# Reading an antibody interface on ComFB

A methionine sits on a helix of competence protein ComFB, offering a greasy side chain just ahead of a run of acidic residues. What should an antibody Fv set against such a surface? Every structure here is computed, and the effect of each substitution is inferred from those predictions rather than measured.

Target sequence: MAMKYQNIMEDFVTMKLDEVIDDLNCCKCDQCRRDIISYALNRLAPKYVSTDTGRALAKVGLMSSQAEIDVLTAIYEGAEVVRKHPRHPVPKK

Starting Fv: VH: QVQLQQSGAELVRPGTSVKVSCKASGYAARSRNAQWIKQRPGQGLEWIGVIYSLLDVIDYNANFKGKATLTADKSSSIVYMQLSSLTSDDSAVYFCARQIFSILYLKDYWGQGTTLTVSS VL: DVVMTQTPLSLPVSLGDQASISCSSSQSLLNSNGNTQLHWYLQKPGQSPKLLIYKVSNRASGVPDRFSGSGSGTYFTLKISRVEAEDLGVYFCSQSLNPRLTFGGGTKLEIK

Computed backbone of the complex, before any changes:
Amino acid sequence: MAMKYQNIMEDFVTMKLDEVIDDLNCCKCDQCRRDIISYALNRLAPKYVSTDTGRALAKVGLMSSQAEIDVLTAIYEGAEVVRKHPRHPVPKK
Amino acid sequence: QVQLQQSGAELVRPGTSVKVSCKASGYAARSRNAQWIKQRPGQGLEWIGVIYSLLDVIDYNANFKGKATLTADKSSSIVYMQLSSLTSDDSAVYFCARQIFSILYLKDYWGQGTTLTVSS
Amino acid sequence: DVVMTQTPLSLPVSLGDQASISCSSSQSLLNSNGNTQLHWYLQKPGQSPKLLIYKVSNRASGVPDRFSGSGSGTYFTLKISRVEAEDLGVYFCSQSLNPRLTFGGGTKLEIK
């Protein structure tokens, strides 16, 4: 329950990726999923919070249309990187 | 072609509880998000609540607080709705759905429905 | 909660007729990103609802162009330019302005 610090973008990016991942033209294995998330997080401003109240307020802020666009843009860019530069042999999928 | 597969029909006695499952196909199952909707025979659609498991967000229609409990199994990627203290008013078809009307994409998936019959 | 009011409750038609269904909301369905969150569903007996029109006027994948949606603010209309047998069923409007979804009461489209 109590946490020291959390970058709430981690959960939000993960949720948004999982909403669209079946439509992406790239490998969808766990490693490639982590690579997309990592790519996206490195292109987005972090949103660290240290309280349960701050966490709830920050999540409300992430529901804005501009925040969603920024996150999805970063996800799509990460998916393209993974498609072009896989870290492992690409499975049939 | 994400599909939502719900558990089968239930015939139960008043005063008991039931747990309906909803499993998404594909990689989308990882998000463990769902909306739940009730439809009584000959009536319209009534929103029960929503779970966004990765965000630890659950919200209920006031009419279903204390009646419905939404949970998600992180190990199996299944979401659940439990209905407690069942009465004949709970007899209905229950749908899980995943509805996302984003600025950049659209997802609208519905489970096949689970018929619950509470017999006196 | 946003109240959705749908008329008529029943709409008997002959095949080939034009059909029109109205929906109103207790508040504007325009969200902060400029999208109006009004959608239309068709439910056939024994089936789950199927999305026809999203965000007022956009046809979902596979929906014939005889279906059209219009409206703004709090008043919306679904039109079917030439009713076919496969169009029969119950139509619902819905709003998704926030996750607390609400639905119109439904319109049963049926043969005279």
């Amino acid at each position: 329950m109590a946490m020291k610090y959390q970058n709430i973008m981690e959960d939000f990016v993960t949720m948004k990726l999982d909403e669209v991942i079946d439509d992406l033209n790239c490998c969808k294995c766990d490693q490639c999923r982590r690579d997309i998330i990592s790519y996206a997080l490195n292109r987005l401003a972090p949103k660290y919070v240290s309280t349960d109240t701050g966490r709830a307020l920050a999540k409300v802020g992430l529901m804005s249309s501009q925040a969603e666009i920024d996150v999805l843009t970063a996800i799509y860019e990460g998916a393209e990187v993974v498609r072009k530069h896989p870290r492992h042999p690409v499975p049939k999928k | 072609q994400v599909q939502l597969q719900q558990s089968g029909a239930e015939l139960v006695r008043p005063g008991t509880s039931v747990k309906v499952s909803c499993k998404a196909s594909g990689y989308a199952a990882r998000s463990r998000n769902a909306q739940w909707i009730k439809q009584r025979p000959g009536q319209g659609l009534e929103w029960i609540g929503v779970i966004y498991s990765l965000l630890d967000v659950i919200d209920y229609n006031a009419n279903f607080k204390g009646k419905a409990t939404l949970t998600a199994d992180k190990s199996s990627s299944i979401v659940y709705m439990q209905l407690s203290s069942l009465t004949s008013d709970d007899s209905a078809v229950y749908f899980c759905a995943r509805q996302i009307f984003s600025i950049l994409y659209l997802k609208d998936y519905w489970g096949q429905g689970t018929t619950l019959t509470v017999s006196s | 909660d946003v109240v959705m009011t749908q008329t008529p409750l029943s709409l008997p038609v002959s095949l080939g007729d034009q059909a029109s269904i109205s929906c109103s909301s207790s508040q504007s369905l325009l969200n902060s990103n400029g999208n109006t969150q009004l959608h239309w569903y068709l439910q056939k007996p024994g089936q789950s609802p199927k999305l026809l029109i999203y965000k007022v006027s956009n046809r979902a994948s596979g929906v014939p162009d005889r279906f059209s949606g219009s409206g703004s603010g709090t008043y919306f209309t679904l039109k079917i330019s030439r009713v076919e047998a496969e169009d029969l069923g119950v139509y619902f409007c819905s709003q998704s302005l926030n996750p607390r979804l609400t639905f119109g009461g439904g319109t049963k489209l049926e043969i005279k």

Binder residues carry H: or L: for the heavy or light chain, numbered sequentially along each, and target residues have no prefix. In the starting model, CDR-H2 gathers around that methionine, Met15. CDR-H1 meets Asp18, Asp22 and Asp30, while CDR-H3 reaches Glu19, Asp23 and the nonpolar Ile69 and Leu72.

## Around Met15 and its flanks

Q: H:Tyr52 rests against Met15. Is the H:Y52Q mutant predicted to be a better binder, a worse one, or equivalent?

A: A worse binder, so the starting design remains the running best. The mutant cannot be placed reliably on the target. Glutamine probably lacks the broad face that a ring offers to methionine.

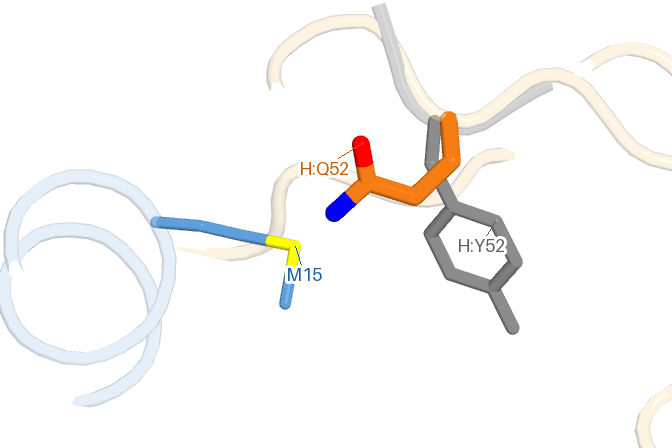
H:Y52Q on the earlier pose, with the old side chain gray, the new one orange and the target's Met15 blue. Dashes in these pictures mark polar contacts in a single prediction; the text goes by what most predictions agree on, which may be fewer bonds.

Q: L:Pro99, in CDR-L3, makes no consistent contact. How would L:P99Y change the modelled engagement?

A: It strengthens engagement, and this mutant becomes the running best. The tyrosine only grazes Val60, which hardly explains the gain. Replacing proline may also let the loop settle differently.

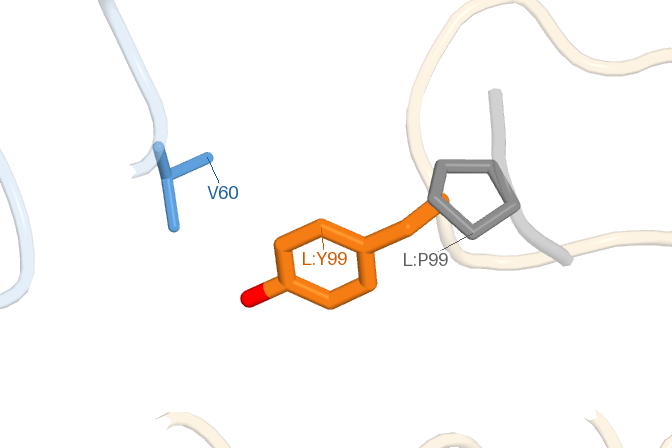
L:P99Y beside Val60.

Q: H:Ala29, in CDR-H1, has no regular partner on the target. Plainly, does H:A29S help or harm predicted binding?

A: Neither, really, and alanine stays. The serine brushes Asp22 and L:Ser32 gains a hydrogen bond to the Ser64 backbone, while H:Arg30 comes away from Asp18. These changes may cancel.

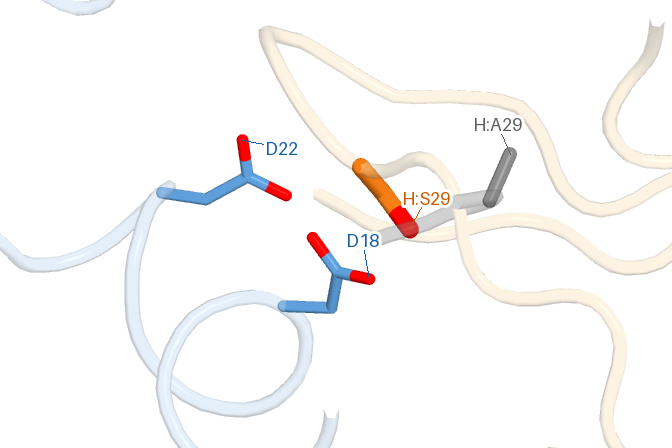
H:A29S with Asp18 and Asp22.

Q: H:Leu54 lies against Thr14 and Met15. Would you class H:L54F as enhancing, reducing or neutral for predicted affinity?

A: Affinity-reducing, so it is dropped. Phenylalanine gives up both contacts and merely skims Asp11 and Lys59. A rigid ring seems to fit poorly here, however hydrophobic it is.

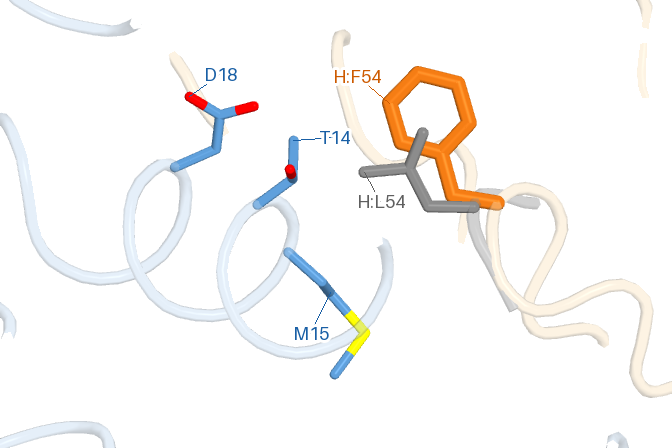
H:L54F with Thr14, Met15 and Asp18.

Q: H:Ala28 makes a backbone hydrogen bond to Asp22, and in the running best H:Tyr52 leans on Met63. Do H:A28D and H:Y52A together make the modelled binder stickier?

A: No, far less sticky, and neither is kept. No dependable binding arrangement emerges. Aspartate could be repelled by the acidic helix, and alanine removes the ring's packing surface, but their shares of the loss cannot be separated.

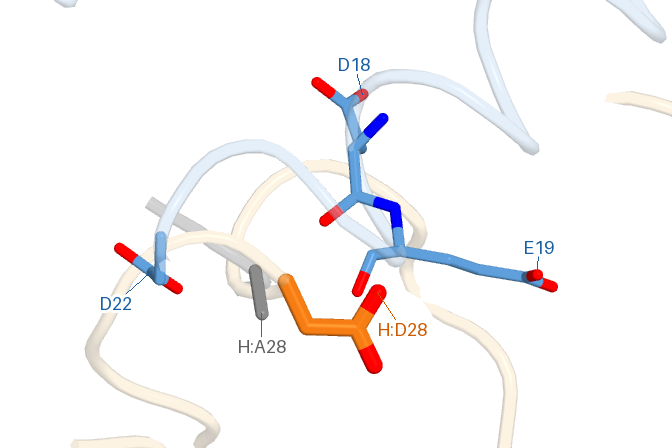
H:A28D on the earlier pose, with Asp18, Glu19 and Asp22.

Q: H:Y52W enlarges the ring that leans on Met63. True or false: this mutant is predicted to bind less well than the running best?

A: True, so tyrosine stays. Tryptophan reaches both Met15 and Met63, but the binder shifts. H:Arg30 trades its Asp18 contact for a salt bridge to Asp22, H:Arg32 picks up Met15 and Glu19, and H:Tyr27 loses its hydrogen bond to Asp22 and its contact with Lys28. The larger ring apparently makes its contacts at the expense of how CDR-H1 sits.

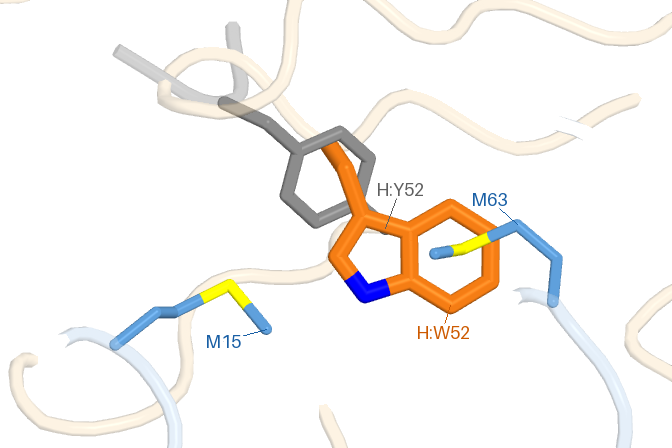
H:Y52W with Met15 and Met63.

## The acidic stretch and CDR-H3

Q: H:Arg30 forms a salt bridge with Asp30 and lies against Asp18 and the like-charged Arg33, while H:Lys107 pairs with Asp23. With H:R30Y and H:K107E, is the predicted binder better, worse or equivalent?

A: Far worse, and the pair is discarded. The model finds no convincing placement. Both positive partners for the aspartates are gone, and glutamate would face Asp23 with the same charge. Electrostatics is the likely cause, though neither substitution is tested alone.

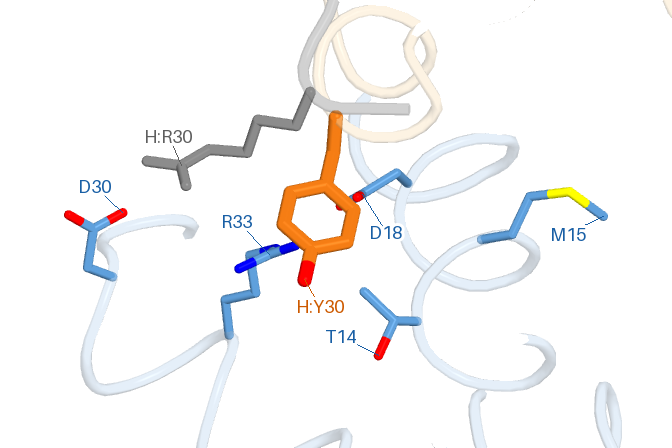
H:R30Y on the earlier pose, with Asp18, Asp30 and Arr33 among its neighbours.

Q: H:Ser31 just reaches Asp18, and H:Ile103 sits against Ile69. How would H:S31T with H:I103L change the computed engagement?

A: It strengthens engagement, and both enter the running best. Threonine nestles against Asp18 and Glu19, leucine keeps the Ile69 contact, and H:Arg30 no longer presses on Arg33. Threonine's extra methyl may improve the fit along the helix, but the credit belongs to the pair.

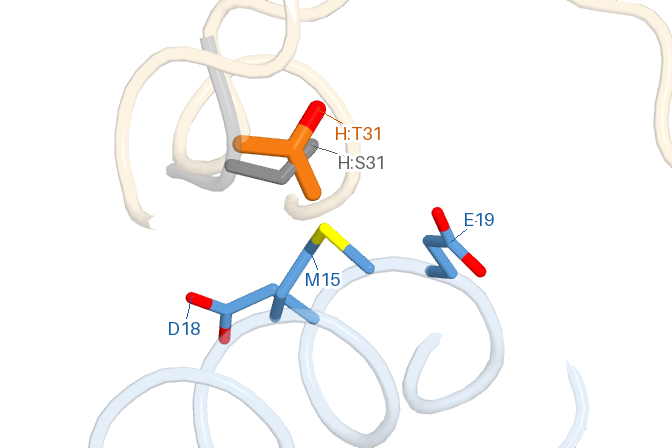
H:S31T with Met15, Asp18 and Glu19.

Q: H:K107R changes the residue that forms the salt bridge with Asp23. Does it help or harm predicted binding?

A: It harms, and lysine stays. Arginine keeps the bridge and adds a hydrogen bond to the Glu19 backbone, so the contacts do not explain the loss.

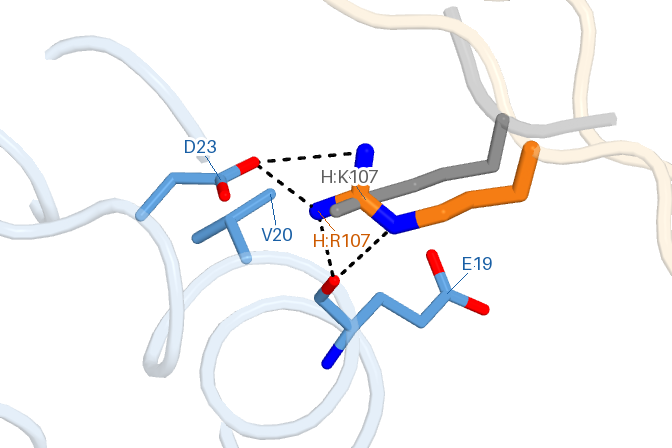
H:K107R with Glu19, Val20 and Asp23.

Q: H:Phe101, in CDR-H3, has no lasting contact with the target. Is H:F101L expected to be affinity-enhancing, affinity-reducing or neutral?

A: Neutral, and it is not adopted. Leucine meets Glu68 and Leu72, H:Thr31 gains Met15, and H:Leu103 moves from Ile69 to Leu72 and Thr73. However, H:Leu104 loses Leu72 and H:Ala28 loses its hydrogen bond to Asp22. Contact seems to be redistributed with no net benefit.

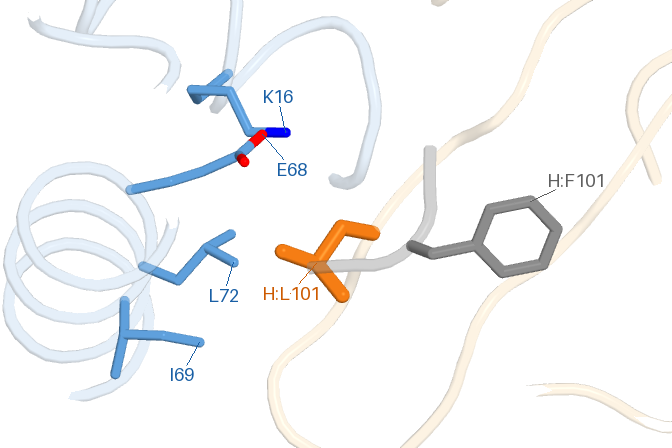
H:F101L with Lys16, Glu68, Ile69 and Leu72, the old binder laid onto the new pose.

## Across the loops and out to the rim

Q: H:Gly26 lightly touches Asp22, as L:Leu97 does Ser64. Do H:G26A and L:L97Y make the binder stickier in the prediction?

A: No, far less sticky, so both are dropped. Neither new residue holds a contact. H:Tyr27 also loses its packing against Ile21 and Asp22, and H:Val57 leaves Val60. Glycine may allow a backbone shape that positions H:Tyr27, or the bulkier light-chain residue may disturb the fit.

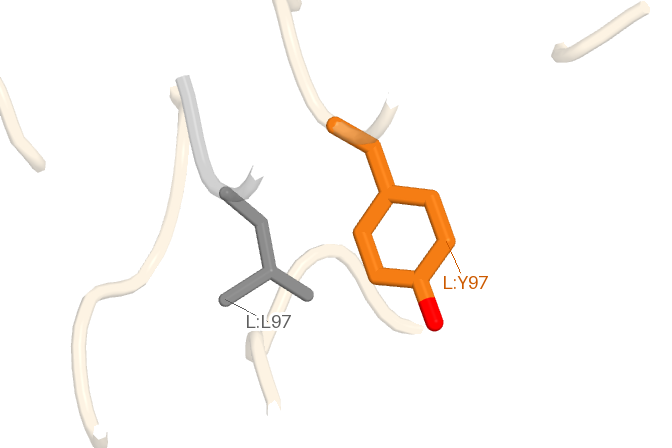
L:L97Y, with no target residue near enough to draw.

Q: H:Tyr27 lies across Ile21, Asp22 and Lys28, with a backbone hydrogen bond to Asp22, and H:Tyr52 meets Met63. True or false: H:Y27D with H:Y52V is predicted to bind less well than the running best?

A: True, by a wide margin, and both tyrosines stay. The mutant has no trustworthy docked position. Losing both rings while adding negative charge near Asp22 is a plausible cause, though the blame cannot be divided.

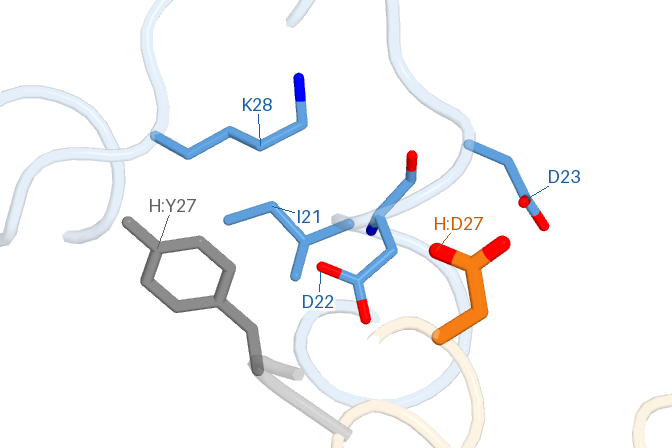
H:Y27D on the earlier pose, with Ile21, Asp22, Asp23 and Lys28.

Q: Return to H:Leu54, against Thr14 and Met15. Does H:L54M give a better, worse or equivalent binder in the model?

A: A better binder, which becomes the running best. Methionine has the same partners, so the reason is not obvious from contacts alone. Its flexible, unbranched chain may follow the helix surface more closely than branched leucine or the stiff phenylalanine tried earlier.

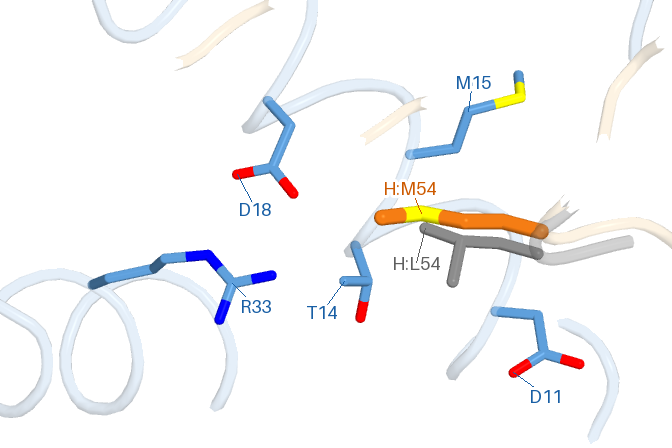
H:L54M with Thr14, Met15 and nearby Asp11, Asp18 and Arg33.

Q: H:Phe101 still lacks a steady partner. With H:Met54 in place, how would H:F101L change predicted engagement?

A: It leaves engagement about unchanged, and phenylalanine stays. Leucine again meets Glu68 and Leu72, now with a backbone hydrogen bond to Lys16. H:Tyr27 gains Asp18 and Arg33, while H:Leu103 again loses Ile69. That recurring loss may offset the additions.

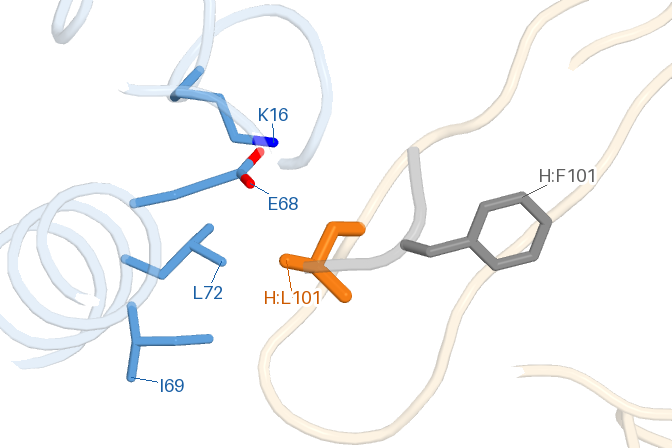
H:F101L near Lys16, Glu68, Ile69 and Leu72, with the old binder superimposed on the new pose.

Q: L:Ala60, in CDR-L2, makes no regular contact with the target. Does L:A60D help or harm computed binding?

A: It harms, and is set aside. Aspartate makes no regular contact either, leaving the result unexplained. Extra negative charge might be unfavorable toward an acidic site even at a distance, but that is conjecture.

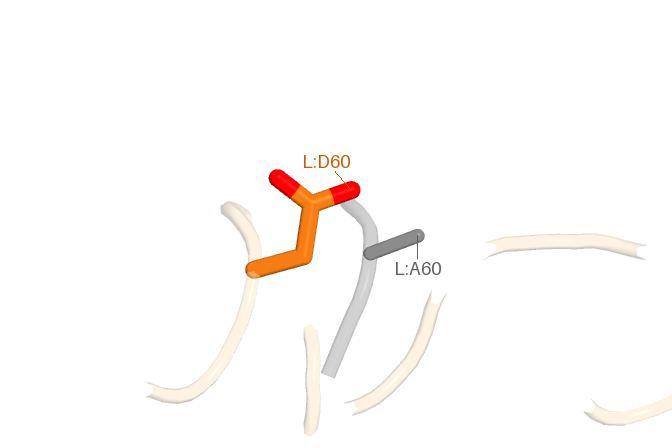
L:A60D, with no target residue within drawing range.

Q: H:Leu55 nests among Asp11, Phe12, Met15 and Lys59, with a backbone hydrogen bond to Lys59. H:Tyr105 hydrogen-bonds to Lys16 and Glu19 and covers Val20 and Leu72. Is H:L55E with H:Y105D predicted to enhance affinity, reduce it or be neutral?

A: It reduces affinity greatly, and neither is kept. The complex cannot be modelled with confidence. Both substitutions put carboxylates where nonpolar surfaces met, each near a target acid, so the cost of shedding water probably combines with repulsion.

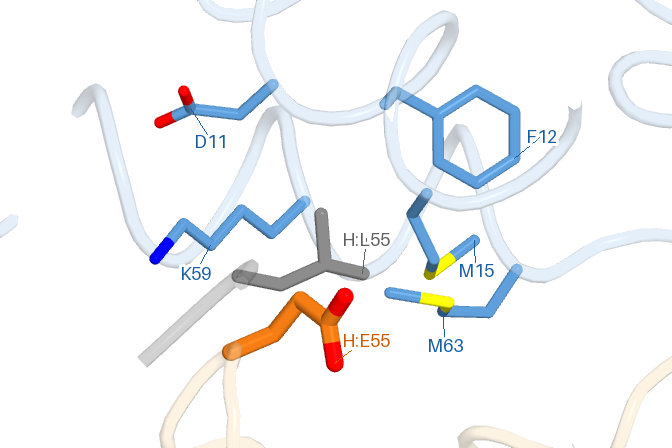
H:L55E with Asp11, Phe12, Met15, Lys59 and Met63.

Q: H:L55I swaps that same leucine, between Asp11, Phe12, Met15 and Lys59, for its isomer. Is the binder expected to be stickier?

A: No, far less sticky, so leucine stays. Isoleucine keeps the other partners and the backbone hydrogen bond but cedes the packing against Lys59 to H:Val57. Farther off, H:Arg30 loses its bridge to Asp30, H:Leu103 loses Ile69 and L:Tyr99 loses Val60. Branching closer to the backbone may nudge the whole interface out of register.

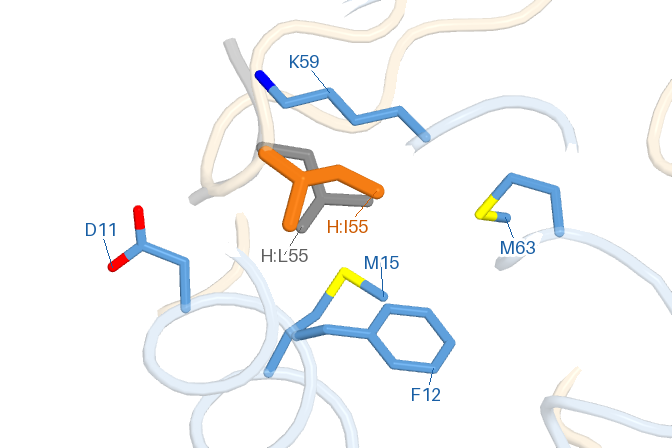
H:L55I with Asp11, Phe12, Met15, Lys59 and Met63.

Q: L:Ser32, in CDR-L1, skims Ser64 and Ser65. True or false: with L:S32F, predicted binding falls below that of the running best?

A: False; it binds about as well in the model, and the running best is unchanged. Phenylalanine finds no steady partner, suggesting that serine's faint contacts contribute little.

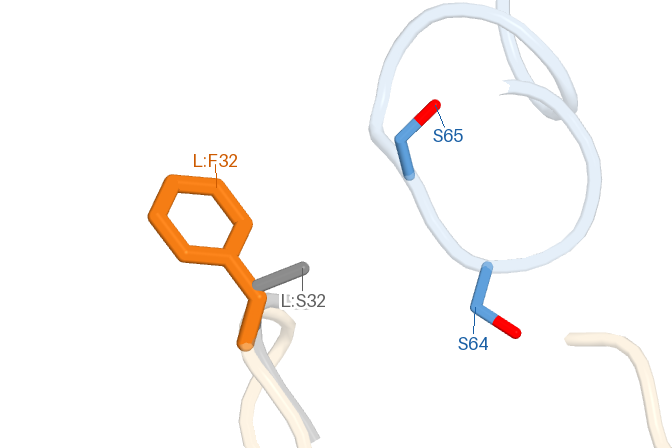
L:S32F with Ser64 and Ser65.

## The whole interface

The best design overall carries H:S31T, H:L54M, H:I103L and L:P99Y. It is predicted to bind far better than the starting Fv, with moderate confidence in the modelled interface.

Final Fv: VH: QVQLQQSGAELVRPGTSVKVSCKASGYAARTRNAQWIKQRPGQGLEWIGVIYSMLDVIDYNANFKGKATLTADKSSSIVYMQLSSLTSDDSAVYFCARQIFSLLYLKDYWGQGTTLTVSS VL: DVVMTQTPLSLPVSLGDQASISCSSSQSLLNSNGNTQLHWYLQKPGQSPKLLIYKVSNRASGVPDRFSGSGSGTYFTLKISRVEAEDLGVYFCSQSLNYRLTFGGGTKLEIK

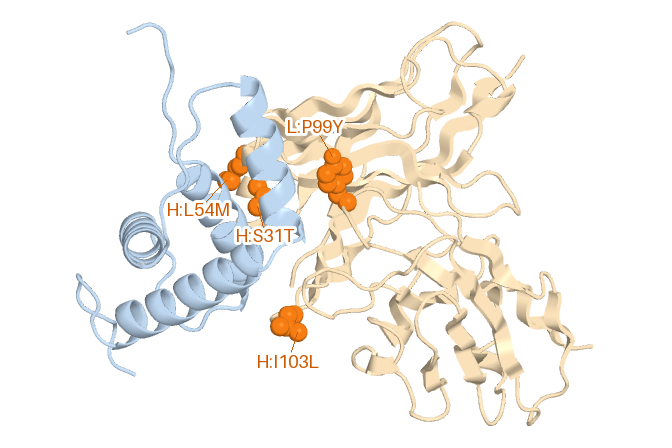
The final complex, with the target pale blue, the binder pale orange and the side chains that differ from the start as orange spheres.

So what does ComFB want from a binder? Around Met15, the predictions favor nonpolar side chains of particular shapes: flexible H:Met54 against Thr14 and Met15, and H:Leu55 against Asp11, Phe12, Met15 and Lys59. Nearby, they favor H:Tyr52 on Met63 and L:Tyr99 on Val60.

Along the acidic stretch, they favor keeping the positive H:Arg30 for Asp30 and H:Lys107 for Asp23, with H:Tyr27 and H:Ala28 making backbone hydrogen bonds to Asp22. Compact H:Thr31 on this helix and H:Leu103 on Ile69 are supported as a pair. H:Leu104 covers Leu72, while H:Tyr105 combines a ring for Val20 and Leu72 with hydrogen bonds to Lys16 and Glu19.

The predictions argue against larger rings at H:52, phenylalanine at H:54, and new acidic residues: every mutant that adds an acid fares worse, although most carry a second substitution. They also warn against trusting conservative swaps such as H:L55I and H:K107R. A new contact, as at H:101, is best weighed against whatever the rest of the interface gives up for it.